The target is an ASCH domain-containing protein from the Microgenomates group, or possibly one domain of it. Its site combines the N-terminal segment with nearby loops and strands, and the binder is an antibody Fv.

Target sequence: MDKQSNVIGFAPNLVPLIKKGTKTLTYRVGDKYGYLKVGDKILFKNSENNKVVGELEITETNWTTFKDLPIDRQGHEIYPSKQAQKDTFKKYYKQDIKDNEPILVLGFKLLTLQKGN

Starting design: VH: DVQLQESGPSLVKPSQTLSLTCSVTGDSISNWYWSWIRKFPGNRLEYMGYVLNDGNSYYNPSLKSRISITRDTSKNQYYLDLNSVTTEDTATYYCANVNLDYWGQGTLVTVSA VL: DIVLTQSPATLSVTPGNSVSLSCRASQSIKFPLHWYQQKSHESPRLLIKFASQLESGIPSRFSGSGSGTDFTLSINSVETEDFGMYFCQQAYQQPWTFGGGTKLEIK

Predicted starting complex, target first:
């Protein structure tokens, strides 16, 4: 896995939500995106085909724990329970997720779409 | 598998510009963000700044009017320019990725008349 | 700027004994507090991320703990290759800052 990246990926089903502006939050384990600050710009891609879709502006950066991470915050897809959230993170990161796991909360808005999108 | 190597002068006179190069192998510099750090005599470390893709940079406020970090993707290199140096800029200079996982070996630069 | 104060400045230890190194922050840090080792004539080496997450390839005798303003790096049964400088670093607020370091030396 890369230890840093200048592009941020989303599952294909989330890309339309970003374009509509209904998805404005993402939660990330580790420090891969820990360099980002409010006002920074980052390209985003469809993680299935690796095609760049557009550019986001960061509107929020906060560190929290998995325990304190909400399951139903506006701007993020909703988890039916804390255990469902844990299971999703375990599947994505292929590791156990402890209650005290540091979680980066990134808020964002769409700036531009790549030509042809 | 990413490797970084600093190069440049080991001696710079006061009031001149200190210019260093970081050569990167193992990946394209356009895939990563890059920083410079320095270690003064007496073991004090200072995070100098980083360059992001396409013109966005962060510089430590202690250096903001004197520092420039730039890159050349065709050479797979990025650069530090520090203007108007004094003897207080004598340090070992390191290049690193922005999250400080990969470091170069460091190069000592002495500022002396 | 967030000031990180490391203590002691120098710690003398006989190999085989255990030690703890302290890092205190001037304000609360929510998680990105990291530890580096630097041996003579080498670059810094990342040991621990987020106060307690040991990096791949780092011996298990190293561990970290703490939160908020008080952080500790522990080395269980110090080995001769462990002597050198140890730095804490915060990545919570720009500018990112380092502690002044603790020199671990043979007693």
């Amino acid at each position: 896995m890369d230890k840093q990246s200048n592009v941020i990926g989303f599952a294909p089903n989330l890309v339309p939500l970003i374009k509509k502006g209904t998805k404005t939050l993402t939660y990330r384990v580790g420090d891969k995106y820990g360099y980002l600050k409010v006002g920074d710009k980052i390209l985003f891609k469809n993680s299935e085909n690796n095609k760049v879709v557009g550019e986001l502006e960061i509107t929020e950066t906060n560190w929290t724990t998995f325990k304190d991470l909400p399951i139903d915050r506006q701007g993020h897809e909703i988890y039916p329970s804390k255990q469902a959230q844990k299971d999703t993170f375990k599947k994505y990161y292929k590791q156990d997720i402890k209650d005290n796991e540091p979680i980066l909360v990134l808020g964002f808005k769409l700036l531009t779409l790549q030509k042809g999108n | 598998d990413v490797q970084l190597q600093e190069s440049g002068p080991s001696l710079v006179k006061p009031s001149q510009t200190l210019s260093l190069t970081c050569s990167v192998t193992g990946d394209s510099i356009s895939n990563w963000y890059w920083s410079w750090i320095r270690k003064f005599p007496g073991n004090r470390l200072e995070y100098m700044g980083y360059v992001l893709n396409d013109g966005n940079s962060y510089y430590n406020p202690s250096l903001k009017s004197r520092i420039s970090i730039t890159r050349d993707t065709s050479k797979n290199q990025y650069y530090l320019d520090l203007n108007s140096v004094t003897t207080e800029d004598t340090a070992t200079y390191y290049c690193a990725n922005v999250n400080l996982d990969y470091w170069g070996q460091g190069t000592l630069v002495t500022v002396s008349a | 700027d967030i000031v990180l104060t490391q203590s002691p400045a120098t710690l003398s230890v006989t190999p085989g004994n255990s030690v703890s190194l302290s890092c205190r922050a001037s304000q609360s840090i929510k998680f990105p507090l990291h530890w580096y080792q630097q041996k003579s004539h080498e670059s810094p080496r990342l040991l621990i991320k987020f106060a307690s997450q040991l990096e791949s390839g780092i011996p298990s005798r190293f561990s970290g703990s703490g939160s908020g303003t008080d952080f500790t790096l522990s080395i269980n049964s110090v080995e001769t290759e462990d002597f050198g400088m140890y730095f804490c670093q915060q990545a919570y607020q720009q500018p990112w800052t380092f502690g002044g370091g603790t020199k671990l030396e043979i007693k």

On the target, the loop portion of the site comprises Met1 to Asn6, Gly30 to Lys32, Gly34, Tyr35, Lys37, Lys98, Asn100 and Glu101, while strands supply Asn62 to Thr65 and Pro102. Binder residues are labelled heavy or light and numbered sequentially along each chain, without an antibody numbering scheme. All structures and mutation effects here are computed predictions, not measurements. Each variant is made from, and compared with, the current lead, which is initially the starting design.

Is the light Trp96Ile variant predicted to hold on to the target more tightly?

Result: Seemingly not; its modelled grip loosens. In the starting design, this CDR-L3 tryptophan rests against target Tyr35. With isoleucine the binder cannot be placed reliably, so the new contacts are unknown. A small branched side chain probably cannot replace the broad ring surface that meets the tyrosine. Tryptophan stays.

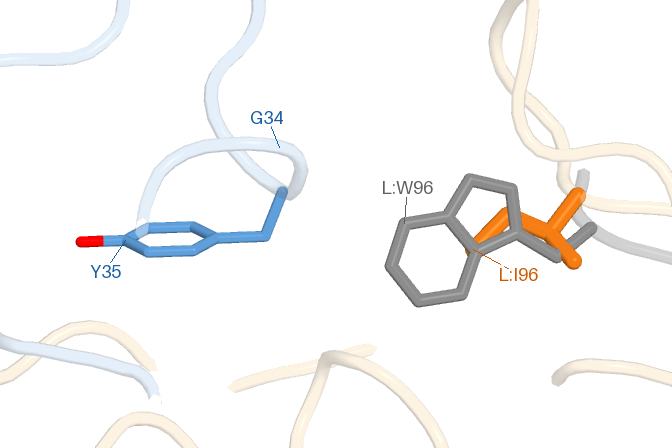
Light Trp96Ile near target Gly34 and Tyr35, with the old side chain in gray, the new one in orange and target residues in blue. Only one of the repeated predictions is pictured each time, with dashes for its possible hydrogen bonds; the discussion ignores those that don't recur across predictions.

What is the predicted binding consequence of light Gln53Phe?

Result: Greatly enhanced binding is predicted. The CDR-L2 glutamine only grazes target Glu101 and Pro102, whereas phenylalanine lies against both and against target Asn100. Aromatic rings pair well with proline, which may explain the gain. Across the interface, heavy Trp32 gains contact with target Lys3 and heavy Tyr33 with target Ser5, while some heavy-chain hydrogen bonds to target Gln4 and Asn6 disappear. This variant becomes the current lead.

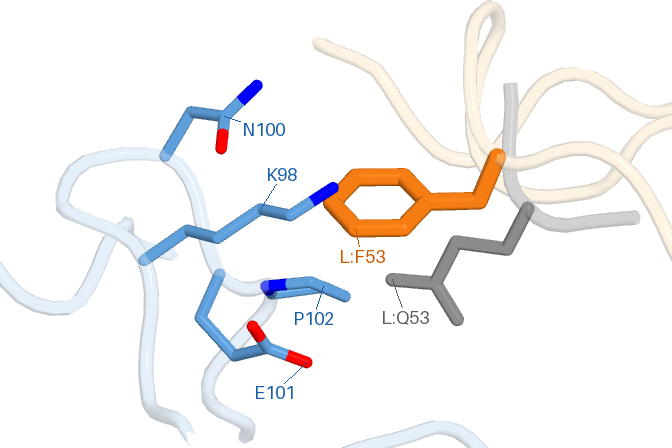
Light Gln53Phe with target Lys98, Asn100, Glu101 and Pro102.

Would light Lys30Ile be expected to strengthen the binder's grip?

Result: No, it weakens the predicted grip. This CDR-L1 lysine donates hydrogen bonds to target Asn62 and the backbone of target Trp63. Isoleucine touches that tryptophan, but its side chain can make neither bond. Heavy Tyr33 and Val98 also lose some contacts. Nonpolar contact seems a poor substitute for a long donor here, and lysine is kept.

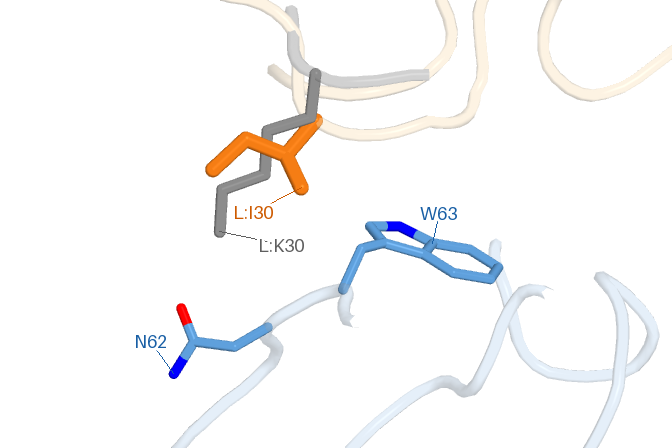
Light Lys30Ile beside target Asn62 and Trp63.

What is the computed verdict on light Pro32Val: tighter, looser or the same binding?

Result: Tighter, as modelled. Both proline and valine at this CDR-L1 position sit against target Trp63, so the contacts do not explain the improvement. Valine might fit the ring better or relax the backbone constraint that proline imposes. The mutation joins light Gln53Phe in the current lead.

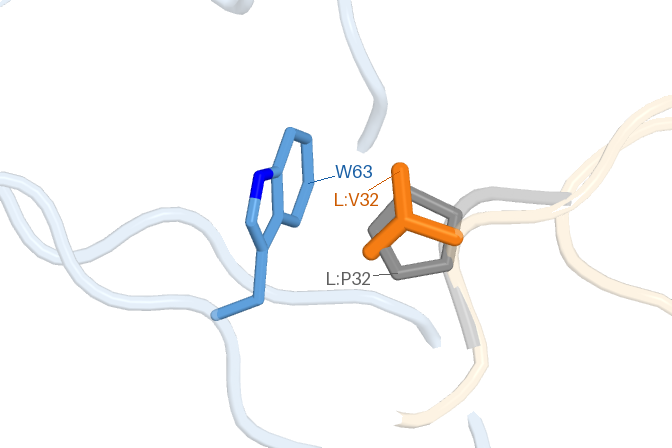
Light Pro32Val next to target Trp63.

Would light Phe50Arg be a gain or a loss for predicted binding?

Result: A large predicted loss. The CDR-L2 phenylalanine contacts target Gly30, Asp31, Trp63 and Pro102, bridging the loop and strand portions of the site. Arginine could in principle pair with the aspartate, but the variant yields no dependable binding geometry. This spot appears to suit a flat, nonpolar ring much better than a flexible charged chain. Phenylalanine remains.

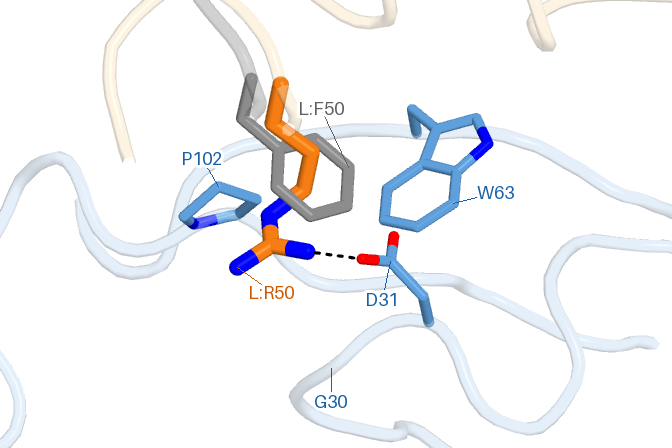
Light Phe50Arg among target Gly30, Asp31, Trp63 and Pro102.

Does the heavy Ser30Ile variant hold the target more tightly in the prediction?

Result: Seemingly not; its computed grip stays similar. In the current lead, this CDR-H1 serine has no consistent partner on the target. Isoleucine makes a hydrogen bond to target Asn6, but through its backbone, so the larger side chain apparently adds little. The mutation is not carried forward.

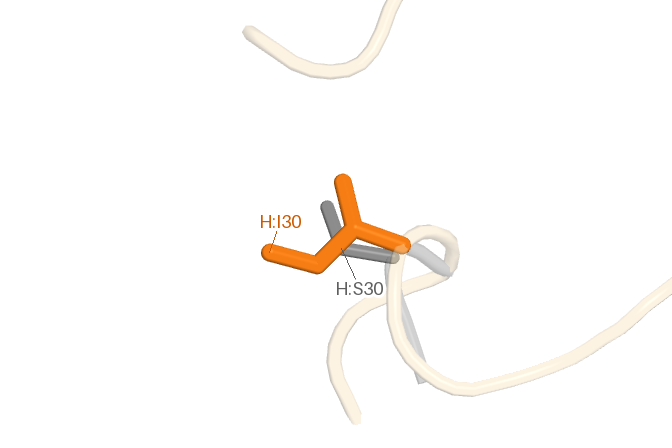
Heavy Ser30Ile, with no target residue near enough to be drawn.

How would you summarise the modelled effect of heavy Asn99Lys on binding?

Result: Reduced binding is predicted. The CDR-H3 asparagine forms a hydrogen bond with the backbone of target Asp31. Lysine exchanges this for a salt bridge to the same residue, and heavy Tyr50 gains contact with target Tyr35. The salt bridge may not repay the lost bond and the cost of confining a long, charged side chain. Asparagine is retained.

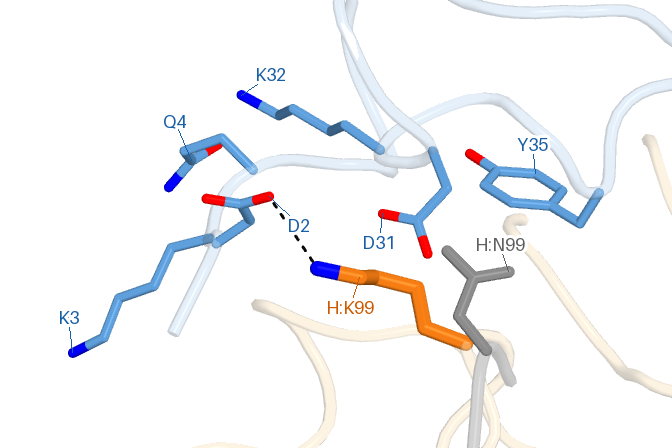
Heavy Asn99Lys with target Asp2, Lys3, Gln4, Asp31, Lys32 and Tyr35.

Would heavy Asn53Ala strengthen the modelled grip on the target?

Result: No, predicted binding stays roughly where it was. This CDR-H2 asparagine only brushes target Asn6, and alanine makes no lasting contact, so there is probably little to lose in this lead. A salt bridge appears between heavy Asp27 and target Lys3 without a net benefit. The current lead is unchanged.

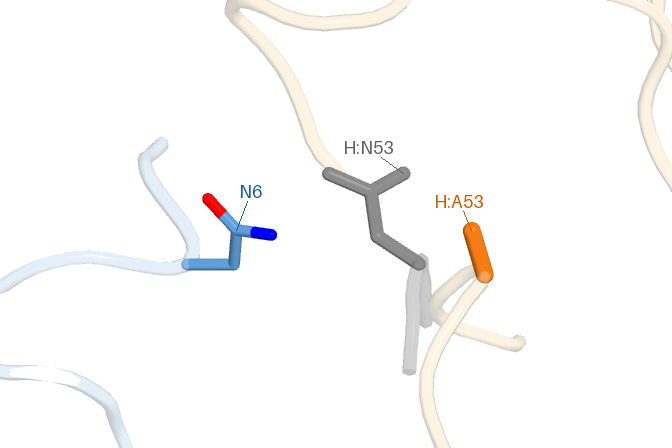
Heavy Asn53Ala near target Asn6.

Is predicted binding tighter, looser or the same with heavy Asp101Leu?

Result: Looser, as computed. The CDR-H3 aspartate has no persistent target contact in the current lead. Leucine reaches target Met1, and heavy Asp27 again pairs with target Lys3, so the contacts do not account for the decline. Perhaps aspartate helps shape its own loop. It stays in place.

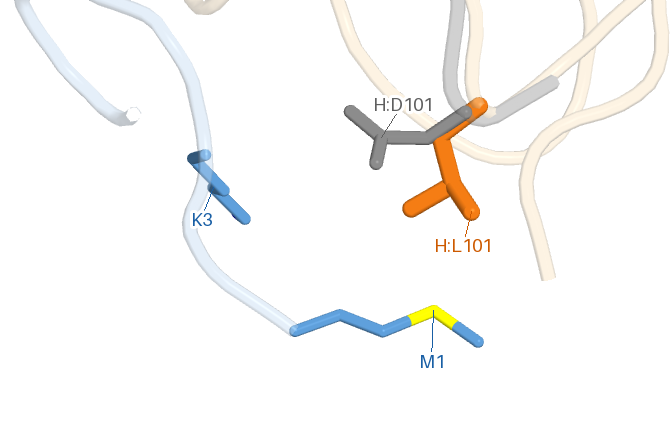
Heavy Asp101Leu beside target Met1 and Lys3.

Would heavy Tyr58Phe be a gain or a loss for computed binding?

Result: Neither is predicted. The CDR-H2 tyrosine makes only glancing contact with target Lys37, and that contact fades when the hydroxyl is removed. The hydroxyl therefore seems to contribute little, and the current lead stands.

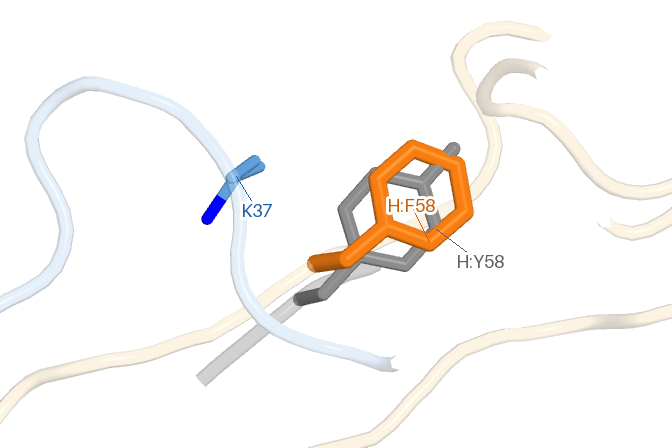
Heavy Tyr58Phe next to target Lys37.

Is the heavy Tyr33His variant expected to hold on to the target more tightly?

Result: Seemingly yes; its predicted grip is far tighter. The CDR-H1 tyrosine lies against target Gln4, Asn6 and Tyr35. Histidine keeps these contacts, adds target Ser5, and forms hydrogen bonds to target Tyr35 and, through its own backbone, target Gln4.

Its neighbours also engage. Heavy Asn31 makes a backbone-to-backbone hydrogen bond with target Gln4, heavy Leu52 meets target Asn6, and heavy Asn53 bonds to target Ser5, although heavy Val98 loses touch with target Gln4. The smaller polar ring plausibly lets the target's N-terminal segment settle closer to the heavy-chain loops. This variant becomes the current lead, keeping both earlier light-chain mutations.

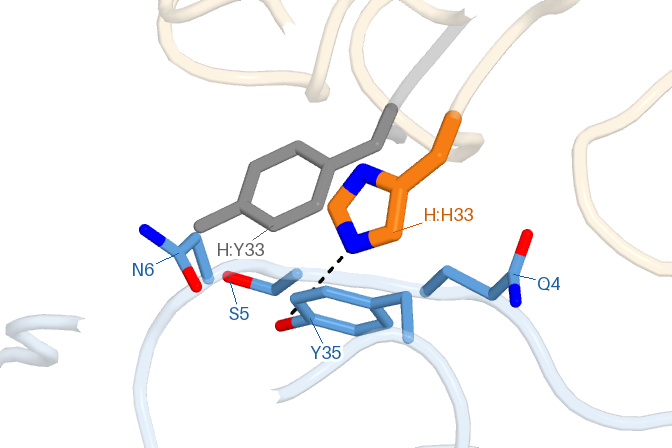
Heavy Tyr33His among target Gln4, Ser5, Asn6 and Tyr35.

What binding consequence is computed for light Tyr92Asn?

Result: Essentially unaltered binding is predicted. The CDR-L3 tyrosine leans on target Trp63, which the shorter asparagine scarcely reaches, and light Phe50 loses contact with target Gly30. Several other light-chain residues surround that tryptophan, which may make this ring dispensable. The mutation is not adopted.

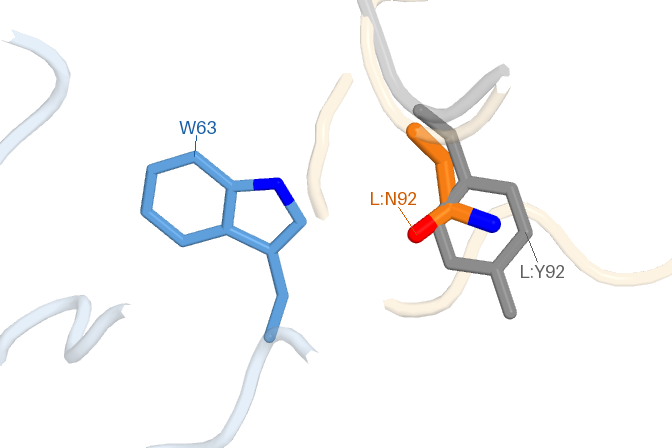
Light Tyr92Asn beside target Trp63.

Would light Ser52Ala be predicted to strengthen the binder's hold?

Result: No, modelled binding hardly moves. This CDR-L2 serine just skims target Asn100, and alanine has no regular target contact. The position seems peripheral, despite lying next to light Phe53. The current lead keeps serine.

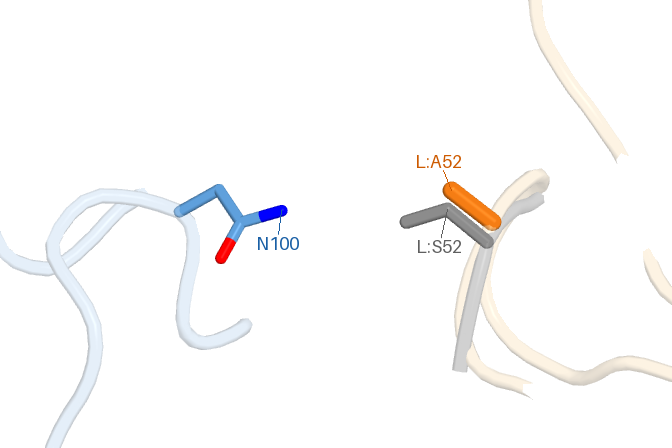
Light Ser52Ala near target Asn100.

What is the verdict on heavy Tyr58Gln: tighter, looser or the same predicted binding?

Result: About the same, as modelled. In the current lead the CDR-H2 tyrosine now rests against target Lys37, and glutamine replaces that contact with a hydrogen bond to the same lysine. Together with the phenylalanine variant, this suggests a tolerant position that does not depend on an aromatic ring. Tyrosine stays.

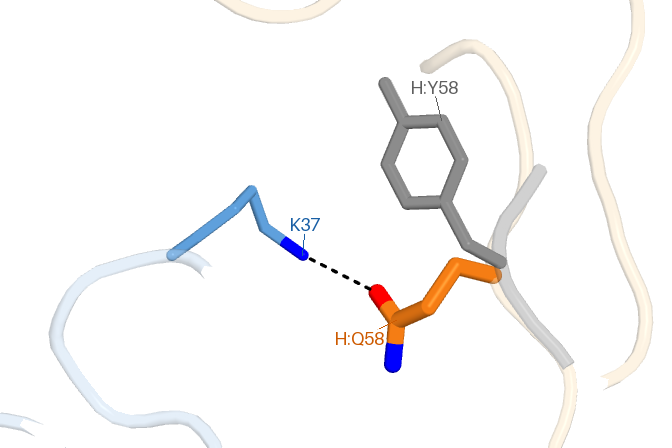
Heavy Tyr58Gln with target Lys37.

Would heavy Trp32Gly be a gain or a loss for modelled binding?

Result: Neither one, according to the prediction. The CDR-H1 tryptophan spans target Met1, Asp2, Lys3 and Gln4, while glycine offers only a backbone-to-backbone hydrogen bond with target Gln4. Heavy His33 and Asn53 lose their hydrogen bonds to target Gln4 and Ser5, respectively, and heavy Asp101 approaches the similarly charged target Asp31. These contacts would suggest a loss and leave the outcome unexplained, though covering a potentially mobile chain end may be worth little. Tryptophan is kept.

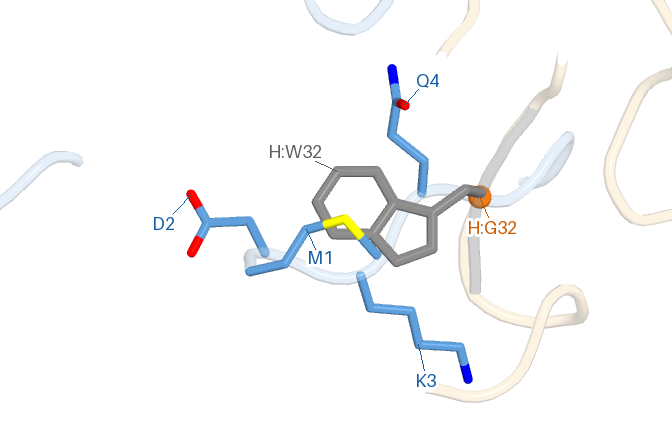
Heavy Trp32Gly alongside target Met1, Asp2, Lys3 and Gln4.

Does the heavy Asn53Leu variant have a tighter predicted hold on the target?

Result: Seemingly not; its computed grip loosens. With heavy His33 present, this CDR-H2 asparagine sits against target Ser5 and forms hydrogen bonds to it and to the backbone of target Asn6. Leucine touches both residues but makes neither bond. Heavy Leu52 and Tyr58 lose their contacts with target Asn6 and Lys37, respectively, although heavy His33 gains a bond to the backbone of target Ser5. Alanine was tolerated here before the asparagine had these bonds, so the difference may reflect the changed surroundings, leucine's bulk, or both. Asparagine remains.

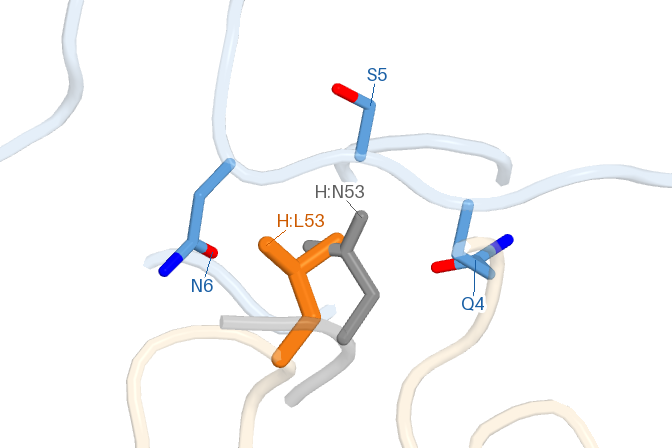
Heavy Asn53Leu near target Gln4, Ser5 and Asn6.

The best design overall is heavy Tyr33His/light Pro32Val/light Gln53Phe. It is predicted to bind far better than the starting design, and its interface is modelled with confidence.

Final design: VH: DVQLQESGPSLVKPSQTLSLTCSVTGDSISNWHWSWIRKFPGNRLEYMGYVLNDGNSYYNPSLKSRISITRDTSKNQYYLDLNSVTTEDTATYYCANVNLDYWGQGTLVTVSA VL: DIVLTQSPATLSVTPGNSVSLSCRASQSIKFVLHWYQQKSHESPRLLIKFASFLESGIPSRFSGSGSGTDFTLSINSVETEDFGMYFCQQAYQQPWTFGGGTKLEIK

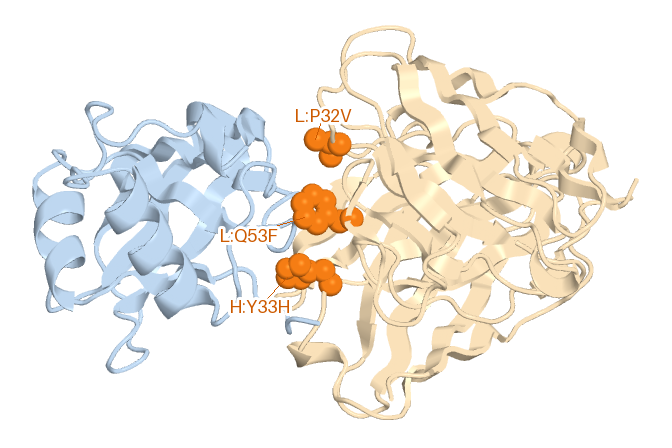
The whole final complex, with the target in pale blue, the binder in pale orange and the side chains that differ from the start as orange spheres.

Around target Trp63 and Pro102, the predictions favor aromatic and nonpolar side chains: phenylalanine at light 50 and 53, and valine at light 32. Light Phe31 also covers this patch, though no variant tests it. Alongside them, the predictions favor a hydrogen-bond donor, light Lys30, reaching target Asn62 and the backbone of target Trp63. Against target Tyr35, they favor the broad ring of light Trp96.

On the heavy chain, they favor compact polar side chains: His33 between the target's N-terminal segment and its Tyr35, Asn53 beside target Ser5 and Asn6 once that histidine is present, and Asn99 at the backbone of target Asp31.

The predictions argue against placing a positive charge at light 50 or heavy 99 simply because target Asp31 is nearby. They also disfavor branched nonpolar replacements for light Lys30, light Trp96, heavy Asn53 and heavy Asp101. Heavy 30, 32 and 58 and light 52 and 92 accept the mutations tried with little predicted effect, so a contact in the structure does not by itself show that a side chain is needed.